User: The target is a bacterial acyl carrier protein: MSEVLTLDVVMDGLVGIVRDIAGVDVEPGPERGELSFTDDLDIDSLSMVEVVVAAEDEFMVTVPDAQIPKLVTLGDAAAYIHGEIVRTAK
The starting antibody Fv, numbered sequentially along each chain, is: VH: QVQLQETGGGLVQPGGSMKISCVTSGFTSDFYDLSWVRQSPGKGLEWVAEILNYGDYYTTYYAPSVKGRFTVSRDDSQNMVYLQMNNLRAEDTGIYYCAQSSPDDGAMGYWGQGTTVTVSS VL: DIVLTQTPLTLPVSPGQRATISCRASQSLLLRDYNHLNWYQQKPGQPPKLLVHAASNLASGVPARFSGSGSGTDFTLTIHPVEPEDFATYYCQQTLSARLTFGGGTKLEIK

A model of the two together, with the target as the first chain:
Amino acid sequence: MSEVLTLDVVMDGLVGIVRDIAGVDVEPGPERGELSFTDDLDIDSLSMVEVVVAAEDEFMVTVPDAQIPKLVTLGDAAAYIHGEIVRTAK
Amino acid sequence: QVQLQETGGGLVQPGGSMKISCVTSGFTSDFYDLSWVRQSPGKGLEWVAEILNYGDYYTTYYAPSVKGRFTVSRDDSQNMVYLQMNNLRAEDTGIYYCAQSSPDDGAMGYWGQGTTVTVSS
Amino acid sequence: DIVLTQTPLTLPVSPGQRATISCRASQSLLLRDYNHLNWYQQKPGQPPKLLVHAASNLASGVPARFSGSGSGTDFTLTIHPVEPEDFATYYCQQTLSARLTFGGGTKLEIK
Repeated sequence: MSEVLTLDVVMDGLVGIVRDIAGVDVEPGPERGELSFTDDLDIDSLSMVEVVVAAEDEFMVTVPDAQIPKLVTLGDAAAYIHGEIVRTAK
Repeated sequence: QVQLQETGGGLVQPGGSMKISCVTSGFTSDFYDLSWVRQSPGKGLEWVAEILNYGDYYTTYYAPSVKGRFTVSRDDSQNMVYLQMNNLRAEDTGIYYCAQSSPDDGAMGYWGQGTTVTVSS
Repeated sequence: DIVLTQTPLTLPVSPGQRATISCRASQSLLLRDYNHLNWYQQKPGQPPKLLVHAASNLASGVPARFSGSGSGTDFTLTIHPVEPEDFATYYCQQTLSARLTFGGGTKLEIK
């Protein structure tokens, strides 16, 4: 029932999903959005599908298959998801 | 009706700079993917850069051939997307198209008519 | 970078015949059940036009004589029967990577 979730709340949720799937802890801070799923977070293509599914469930959004390759960093994923939350709240 | 039109092309010397623009209209949401695709005379298509807008956040991607020299940006209040091209080389010569990709299928369903950039002394 | 190799480079055909154009990717374009492969048509002096997305889905307004098939690394665009307006250059494109690439193109020519 909340209004629109903030980008920071979405980012916190994604960090939790990454920890659950890959066992990687992400330090808080302004640069965490630059972390690459494959290079920094040890998330390969199959695990990325798991991240997307978990995010869809947590945030009640849909990530089209065509969009998945564009979610390269935590920031990319958070921005897309937050953008979808904002768009559908209208 | 999505419509795209490029402007700003012309002749520029090697090492020079040029900024080209894409005027956008008819989009159904506040965020969309817009790419620059170029084509050398008599050659194939080469993707150059892409910019997405998710409200207050932009993400950008670049082809290796232009990374560090080209910058894509957008001004959604004026429905404009820009490509700033620095340190231009002869191989940057071509027709530059802007194209909109659908988030749902990732395919470039809407294209402008292109603007020609010529890098020559 | 994902390399797309199109064959043939030039395909001479007569109207009424079948044209088959191949695109081979340097790695699988399949993620989940989705093939990240598109096809475009380009006529001289015009921008490209989307024909097929996700390997086999025809874009709106594209005639049924066009079809896309294949999965993973091997994809085919088929035109049957070829009409006079179909003489053009055809490009495949991958979107599996954020760094998008196109194939080198296949020019369909009148025989």

Advisor: All the structures and binding effects discussed here are computed predictions, not measurements.

User: The first trial is heavy-chain Y54H. In CDR-H2, Tyr54 hydrogen-bonds to the target's Gln67 and rests against Ala79 and Tyr80. What happens?

Advisor: Predicted affinity decreases sharply, and the starting design stays. No reliable binding arrangement emerges with histidine. Its smaller, more polar ring probably cannot both cover Ala79 and Tyr80 and reach Gln67.

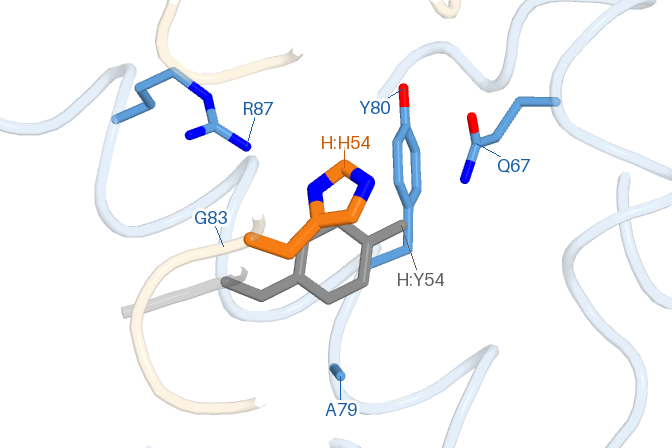
Heavy-chain Y54H near Gln67, Ala79 and Tyr80, with the old side chain gray, the new one orange and target residues blue. Throughout, dashed lines are the polar contacts of just the one model drawn; the text goes by what most predictions agree on, which may be fewer bonds.

User: What about heavy-chain Y54V, which puts valine at the same spot beside Gln67, Ala79 and Tyr80?

Advisor: Again there is a large decrease in predicted affinity, and the substitution is dropped. The antibody cannot be placed with confidence. Valine is short and has no hydroxyl, so hydrophobic character alone seems insufficient here.

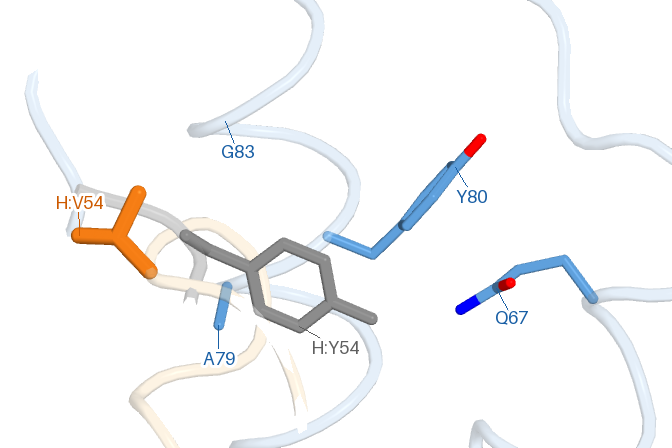
Heavy-chain Y54V laid onto the earlier design's pose, near the target's Gln67, Ala79 and Tyr80.

User: Next is heavy-chain D30K + Y54F + light-chain R32N. Asp30 has no lasting target contact, and Tyr54 is as before. Arg32, in CDR-L1, lies against the target's Val49 and Ile68 and forms a salt bridge with Asp65.

Advisor: Predicted affinity decreases, so none of these is kept. The modelled complex is too uncertain to show new contacts. Losing the tyrosine hydroxyl or the arginine's charge could be responsible, but the effects cannot be separated.

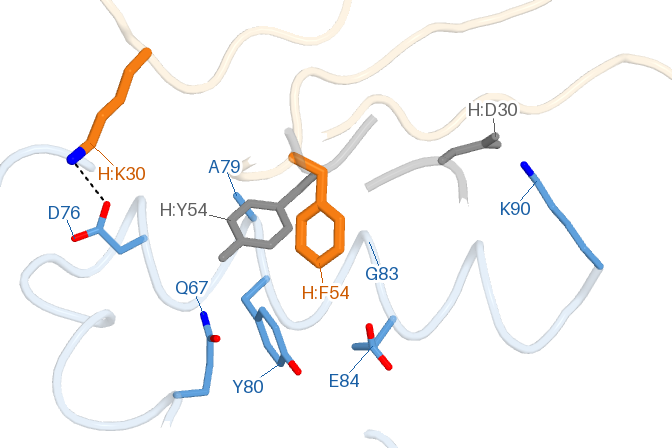
Heavy-chain D30K + Y54F, with target residues including Gln67, Tyr80, Glu84 and Lys90.

User: How does heavy-chain F31R + D105S + light-chain L96F fare? Phe31, in CDR-H1, leans on the target's Arg87. Asp105 in CDR-H3 only grazes Ala66, and Leu96 in CDR-L3 grazes Pro69.

Advisor: Predicted affinity is about unchanged, and the starting design remains. The antibody adopts a different pose, with Phe96 against the target's Leu5 and Val9 and a backbone-to-backbone hydrogen bond to Thr6. Ser105 brushes Asp8, while Arg31 finds no steady partner. This says little about these residues at the original site.

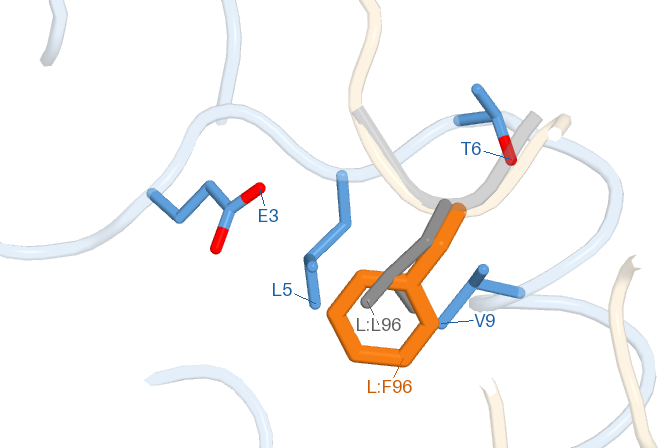
Light-chain L96F, with the old binder laid onto the new pose, near the target's Glu3, Leu5, Thr6 and Val9.

User: And heavy-chain P103E + G106N + light-chain L96F? In CDR-H3, Pro103 skims the target's Pro64, Ala66 and Gln67, and Gly106 skims Ala66. Leu96 is just within reach of Pro69.

Advisor: Predicted affinity holds roughly level, and the set is not adopted. Glu103 forms a salt bridge with the target's Arg87 but sits near the like-charged Glu84. Asn106 nestles against Ala66 and Lys70, hydrogen-bonding to the backbone of the former and to the latter. Phe96 only brushes Ser45 and Pro69. Repulsion and the cost of shedding water may offset the new polar contacts.

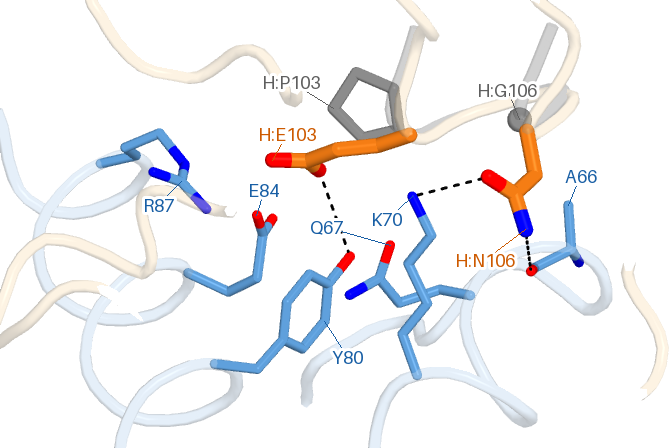
Heavy-chain P103E + G106N, near the target's Ala66, Lys70, Glu84 and Arg87.

User: Now take heavy-chain Y54D + G106I + light-chain Y34V. Tyr54 contacts Gln67, Ala79 and Tyr80, Gly106 is marginally near Ala66, and Tyr34 in CDR-L1 covers the target's Asp65 and Ala66.

Advisor: There is no clear change in predicted affinity, so the starting design stands. The pose differs: Asp54 lies against the target's Gly83 and pairs with Arg87, Val34 meets Asp12, and Ile106 grazes Gly29. Another arrangement apparently compensates, which does not show that aspartate can do tyrosine's job in the original one.

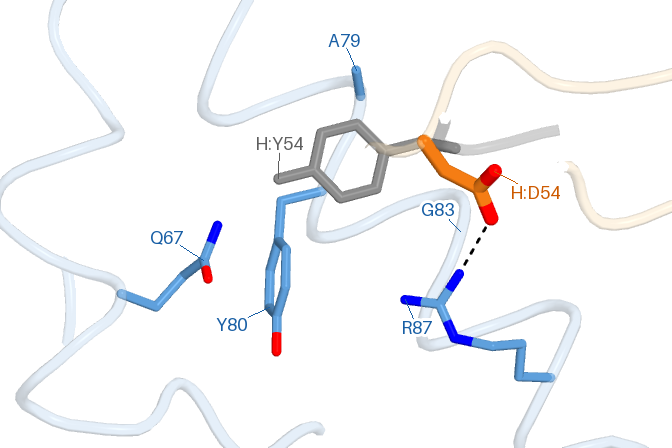
Heavy-chain Y54D, with the target's Gln67, Ala79, Tyr80, Gly83 and Arg87.

User: What does heavy-chain E50V do? Glu50, in CDR-H2, forms a salt bridge with the target's Lys70.

Advisor: Predicted affinity increases, making this the best design so far. Val50 has no persistent target contact. Heavy-chain Tyr61 also loses its hydrogen bond to the Lys70 backbone, and light-chain Leu31 and His36 lose their packing on Ile68 and Ala66, respectively. The contacts therefore don't explain the gain. Heavy-chain Asp33 still pairs with Lys70, so perhaps a second carboxylate there costs more to bury than it returns.

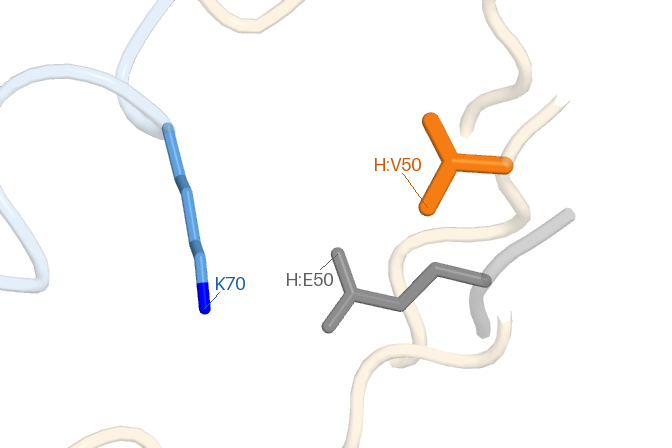
Heavy-chain E50V beside the target's Lys70.

User: With Val50 carried forward, the next trial is heavy-chain D33L. Asp33, in CDR-H1, sits against the target's Lys70 and makes a salt bridge with it.

Advisor: This brings a decrease in predicted affinity, and Asp33 stays. No dependable pose is found. Leucine is similar in size but uncharged, which likely leaves Lys70 without an acidic partner.

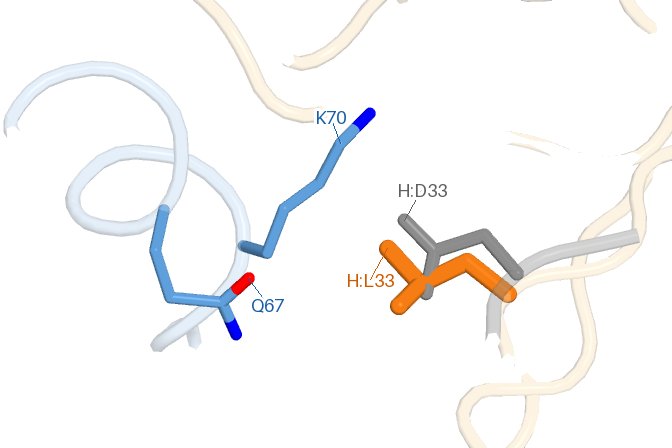
Heavy-chain D33L near the target's Gln67 and Lys70.

User: What about heavy-chain Y54R + D105T + light-chain L31K? Tyr54 now rests on the target's Asp76, Ala79 and Tyr80, and Asp105 grazes Ala66. Leu31, in CDR-L1, lies against Ser45 and Val49.

Advisor: Predicted affinity decreases steeply, and the set is discarded. The binding geometry is unresolved. Putting positive charges on two largely nonpolar contacts is a plausible cause, though no single substitution can be blamed.

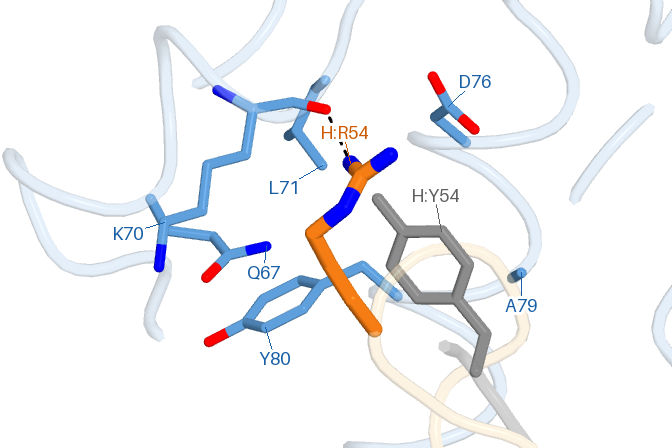
Heavy-chain Y54R, with target residues including Asp76, Ala79 and Tyr80.

User: Consider heavy-chain D33K + Y54S + light-chain S97R. Asp33 pairs with Lys70, Tyr54 covers Asp76, Ala79 and Tyr80, and Ser97 in CDR-L3 lightly touches the target's Pro69.

Advisor: A large decrease in predicted affinity follows, so the E50V design remains the best so far. There is no trustworthy pose to inspect. Lys33 would face the target's own positive Lys70, and serine gives up the ring at position 54; either or both could contribute.

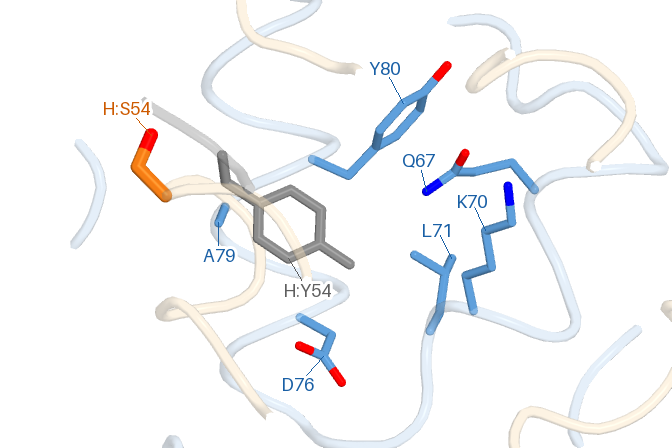
Heavy-chain Y54S laid onto the earlier design's pose, near the target's Asp76, Ala79 and Tyr80.

User: Next comes heavy-chain F31R + P103E + D105S. Phe31 now lies against the target's Tyr80 and Gly83. Pro103 skims Pro64, Ala66 and Gln67, and Asp105 skims Ala66.

Advisor: Together they increase predicted affinity, and all three join Val50 in the best design so far. Arg31 rests on the target's Tyr80, hydrogen-bonds to its backbone and forms a salt bridge with Glu84, although the positive Arg87 is close. Glu103 has no steady contact, and Ser105 still only grazes Ala66. Arginine's long chain and charged tip seem suited to this patch, but no trial isolates it. Each of these substitutions also appeared earlier without a gain, so context probably matters.

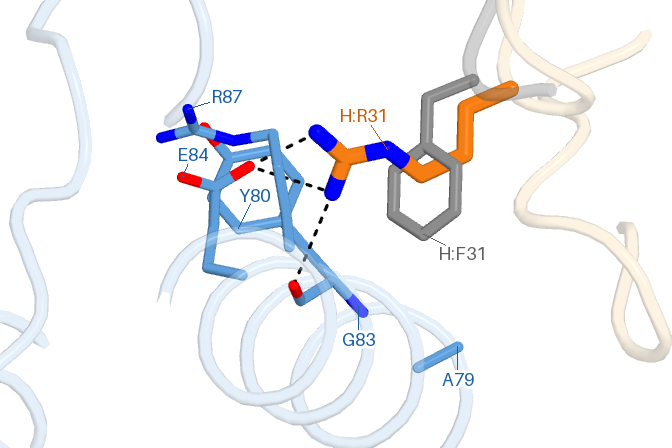
Heavy-chain F31R near the target's Tyr80, Gly83, Glu84 and Arg87.

User: How about light-chain H36F? His36, in CDR-L1, sits against the target's Pro69.

Advisor: Predicted affinity stays about the same, and His36 is retained. Phe36 touches the target's Asp65 and Ala66 as well as Pro69, and heavy-chain Tyr61 gains packing against Asp76. Either ring appears adequate, and the extra contact brings no evident benefit.

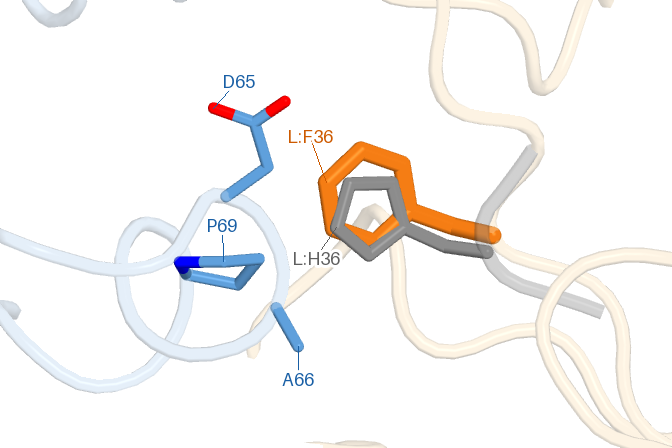
Light-chain H36F beside the target's Asp65, Ala66 and Pro69.

User: What follows from heavy-chain D33Y? Asp33 still lies against the target's Lys70 and forms its salt bridge.

Advisor: Predicted affinity decreases greatly, and the substitution is rejected. The complex has no well-defined arrangement. Like leucine, tyrosine removes the negative charge facing Lys70, and its bulk may add crowding.

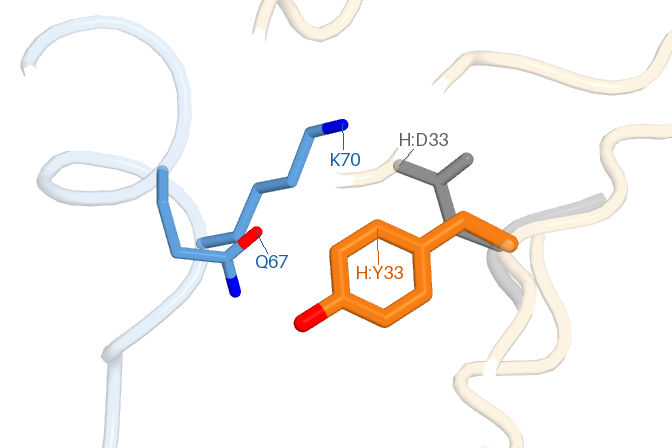
Heavy-chain D33Y laid onto the earlier design's pose, near the target's Gln67 and Lys70.

User: And heavy-chain S101G + G106H + light-chain R32K? In CDR-H3, Ser101 brushes the target's Lys70, and Gly106 brushes Ala66 and Lys70. Arg32 currently rests on Val49.

Advisor: The result is a large decrease in predicted affinity, so these are left behind. The pose shifts. Gly101 has no lasting contact, His106 presses against Lys70, and light-chain Lys32 lies against Asp65 and forms a salt bridge with it. Meanwhile, heavy-chain Asp33 loses its packing on Lys70. Disturbing that region may outweigh the new salt bridge, but the substitutions' individual roles are unclear.

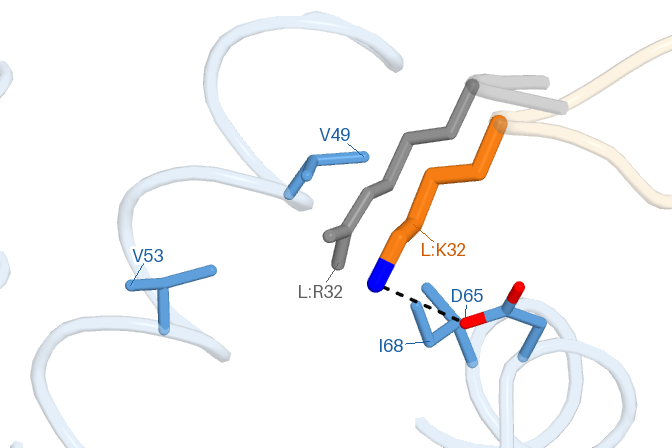
Light-chain R32K near the target's Val49, Val53, Asp65 and Ile68.

User: What happens with heavy-chain T59H? Thr59, in CDR-H2, hydrogen-bonds to the target's Asp76.

Advisor: Predicted affinity increases, and His59 is kept. It preserves the hydrogen bond to Asp76 while packing against both Val72 and Asp76. The ring probably helps by covering more surface without giving up the polar interaction.

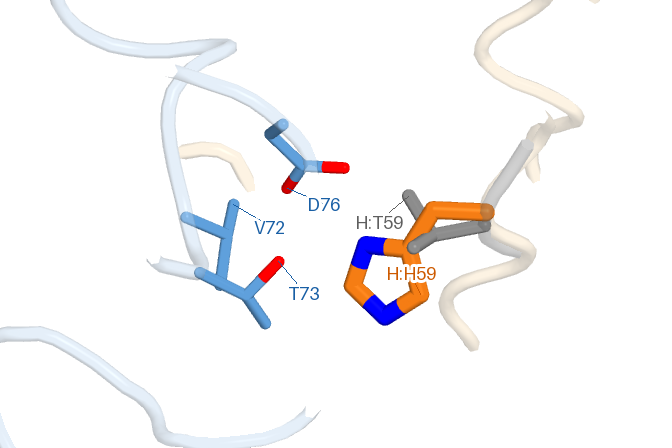
Heavy-chain T59H beside the target's Val72, Thr73 and Asp76.

User: Which design is best overall?

Advisor: The one carrying heavy-chain F31R + E50V + T59H + P103E + D105S, with the light chain unchanged. Its predicted affinity is far higher than the starting design's, though its modelled interface is only moderately confident.

Its sequence is: VH: QVQLQETGGGLVQPGGSMKISCVTSGFTSDRYDLSWVRQSPGKGLEWVAVILNYGDYYHTYYAPSVKGRFTVSRDDSQNMVYLQMNNLRAEDTGIYYCAQSSEDSGAMGYWGQGTTVTVSS VL: DIVLTQTPLTLPVSPGQRATISCRASQSLLLRDYNHLNWYQQKPGQPPKLLVHAASNLASGVPARFSGSGSGTDFTLTIHPVEPEDFATYYCQQTLSARLTFGGGTKLEIK

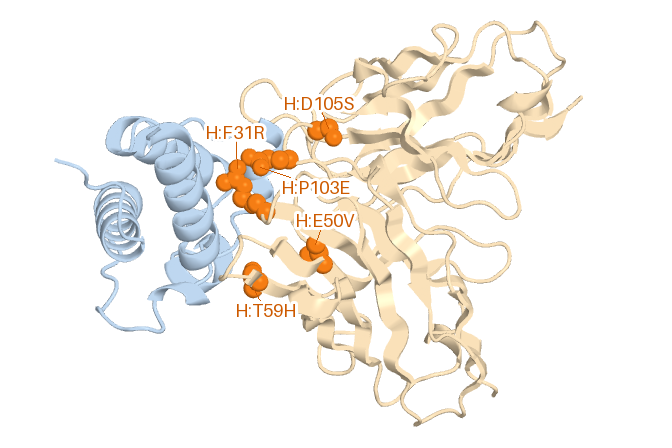
The whole final complex, with the target pale blue, the binder pale orange and side chains that differ from the start as orange spheres.

User: So what does this target want from a binder?

Advisor: On the heavy chain, the predictions favor a small acidic residue at 33 facing the target's Lys70, with Leu52 packed against that lysine and valine rather than another acid at 50. They favor tyrosine at 54, which in the final model covers Asp76, Ala79 and Tyr80 and hydrogen-bonds to the Lys70 backbone. Histidine at 59 combines packing with a hydrogen bond to Asp76. Nearby, the untested Tyr57 bonds to Thr73 and Asp76 and rests on Gly75 and Ala79.

Arg31, Glu103 and Ser105 are favored as a group. In the final model, Arg31 pairs with the target's Glu84 and Glu103 hydrogen-bonds to Tyr80, though each has a like charge nearby.

On the light chain, the modelled interface uses nonpolar Leu31 against Ser45 and Val49, positive Arg32 against Glu56 and Asp65, and Tyr34 over Asp65 and Ala66. Histidine or phenylalanine at 36 suits Pro69.

The predictions argue against removing the charge at heavy-chain 33, shrinking heavy-chain Tyr54 in this pose, and assuming that an added salt bridge or extra contact means tighter binding.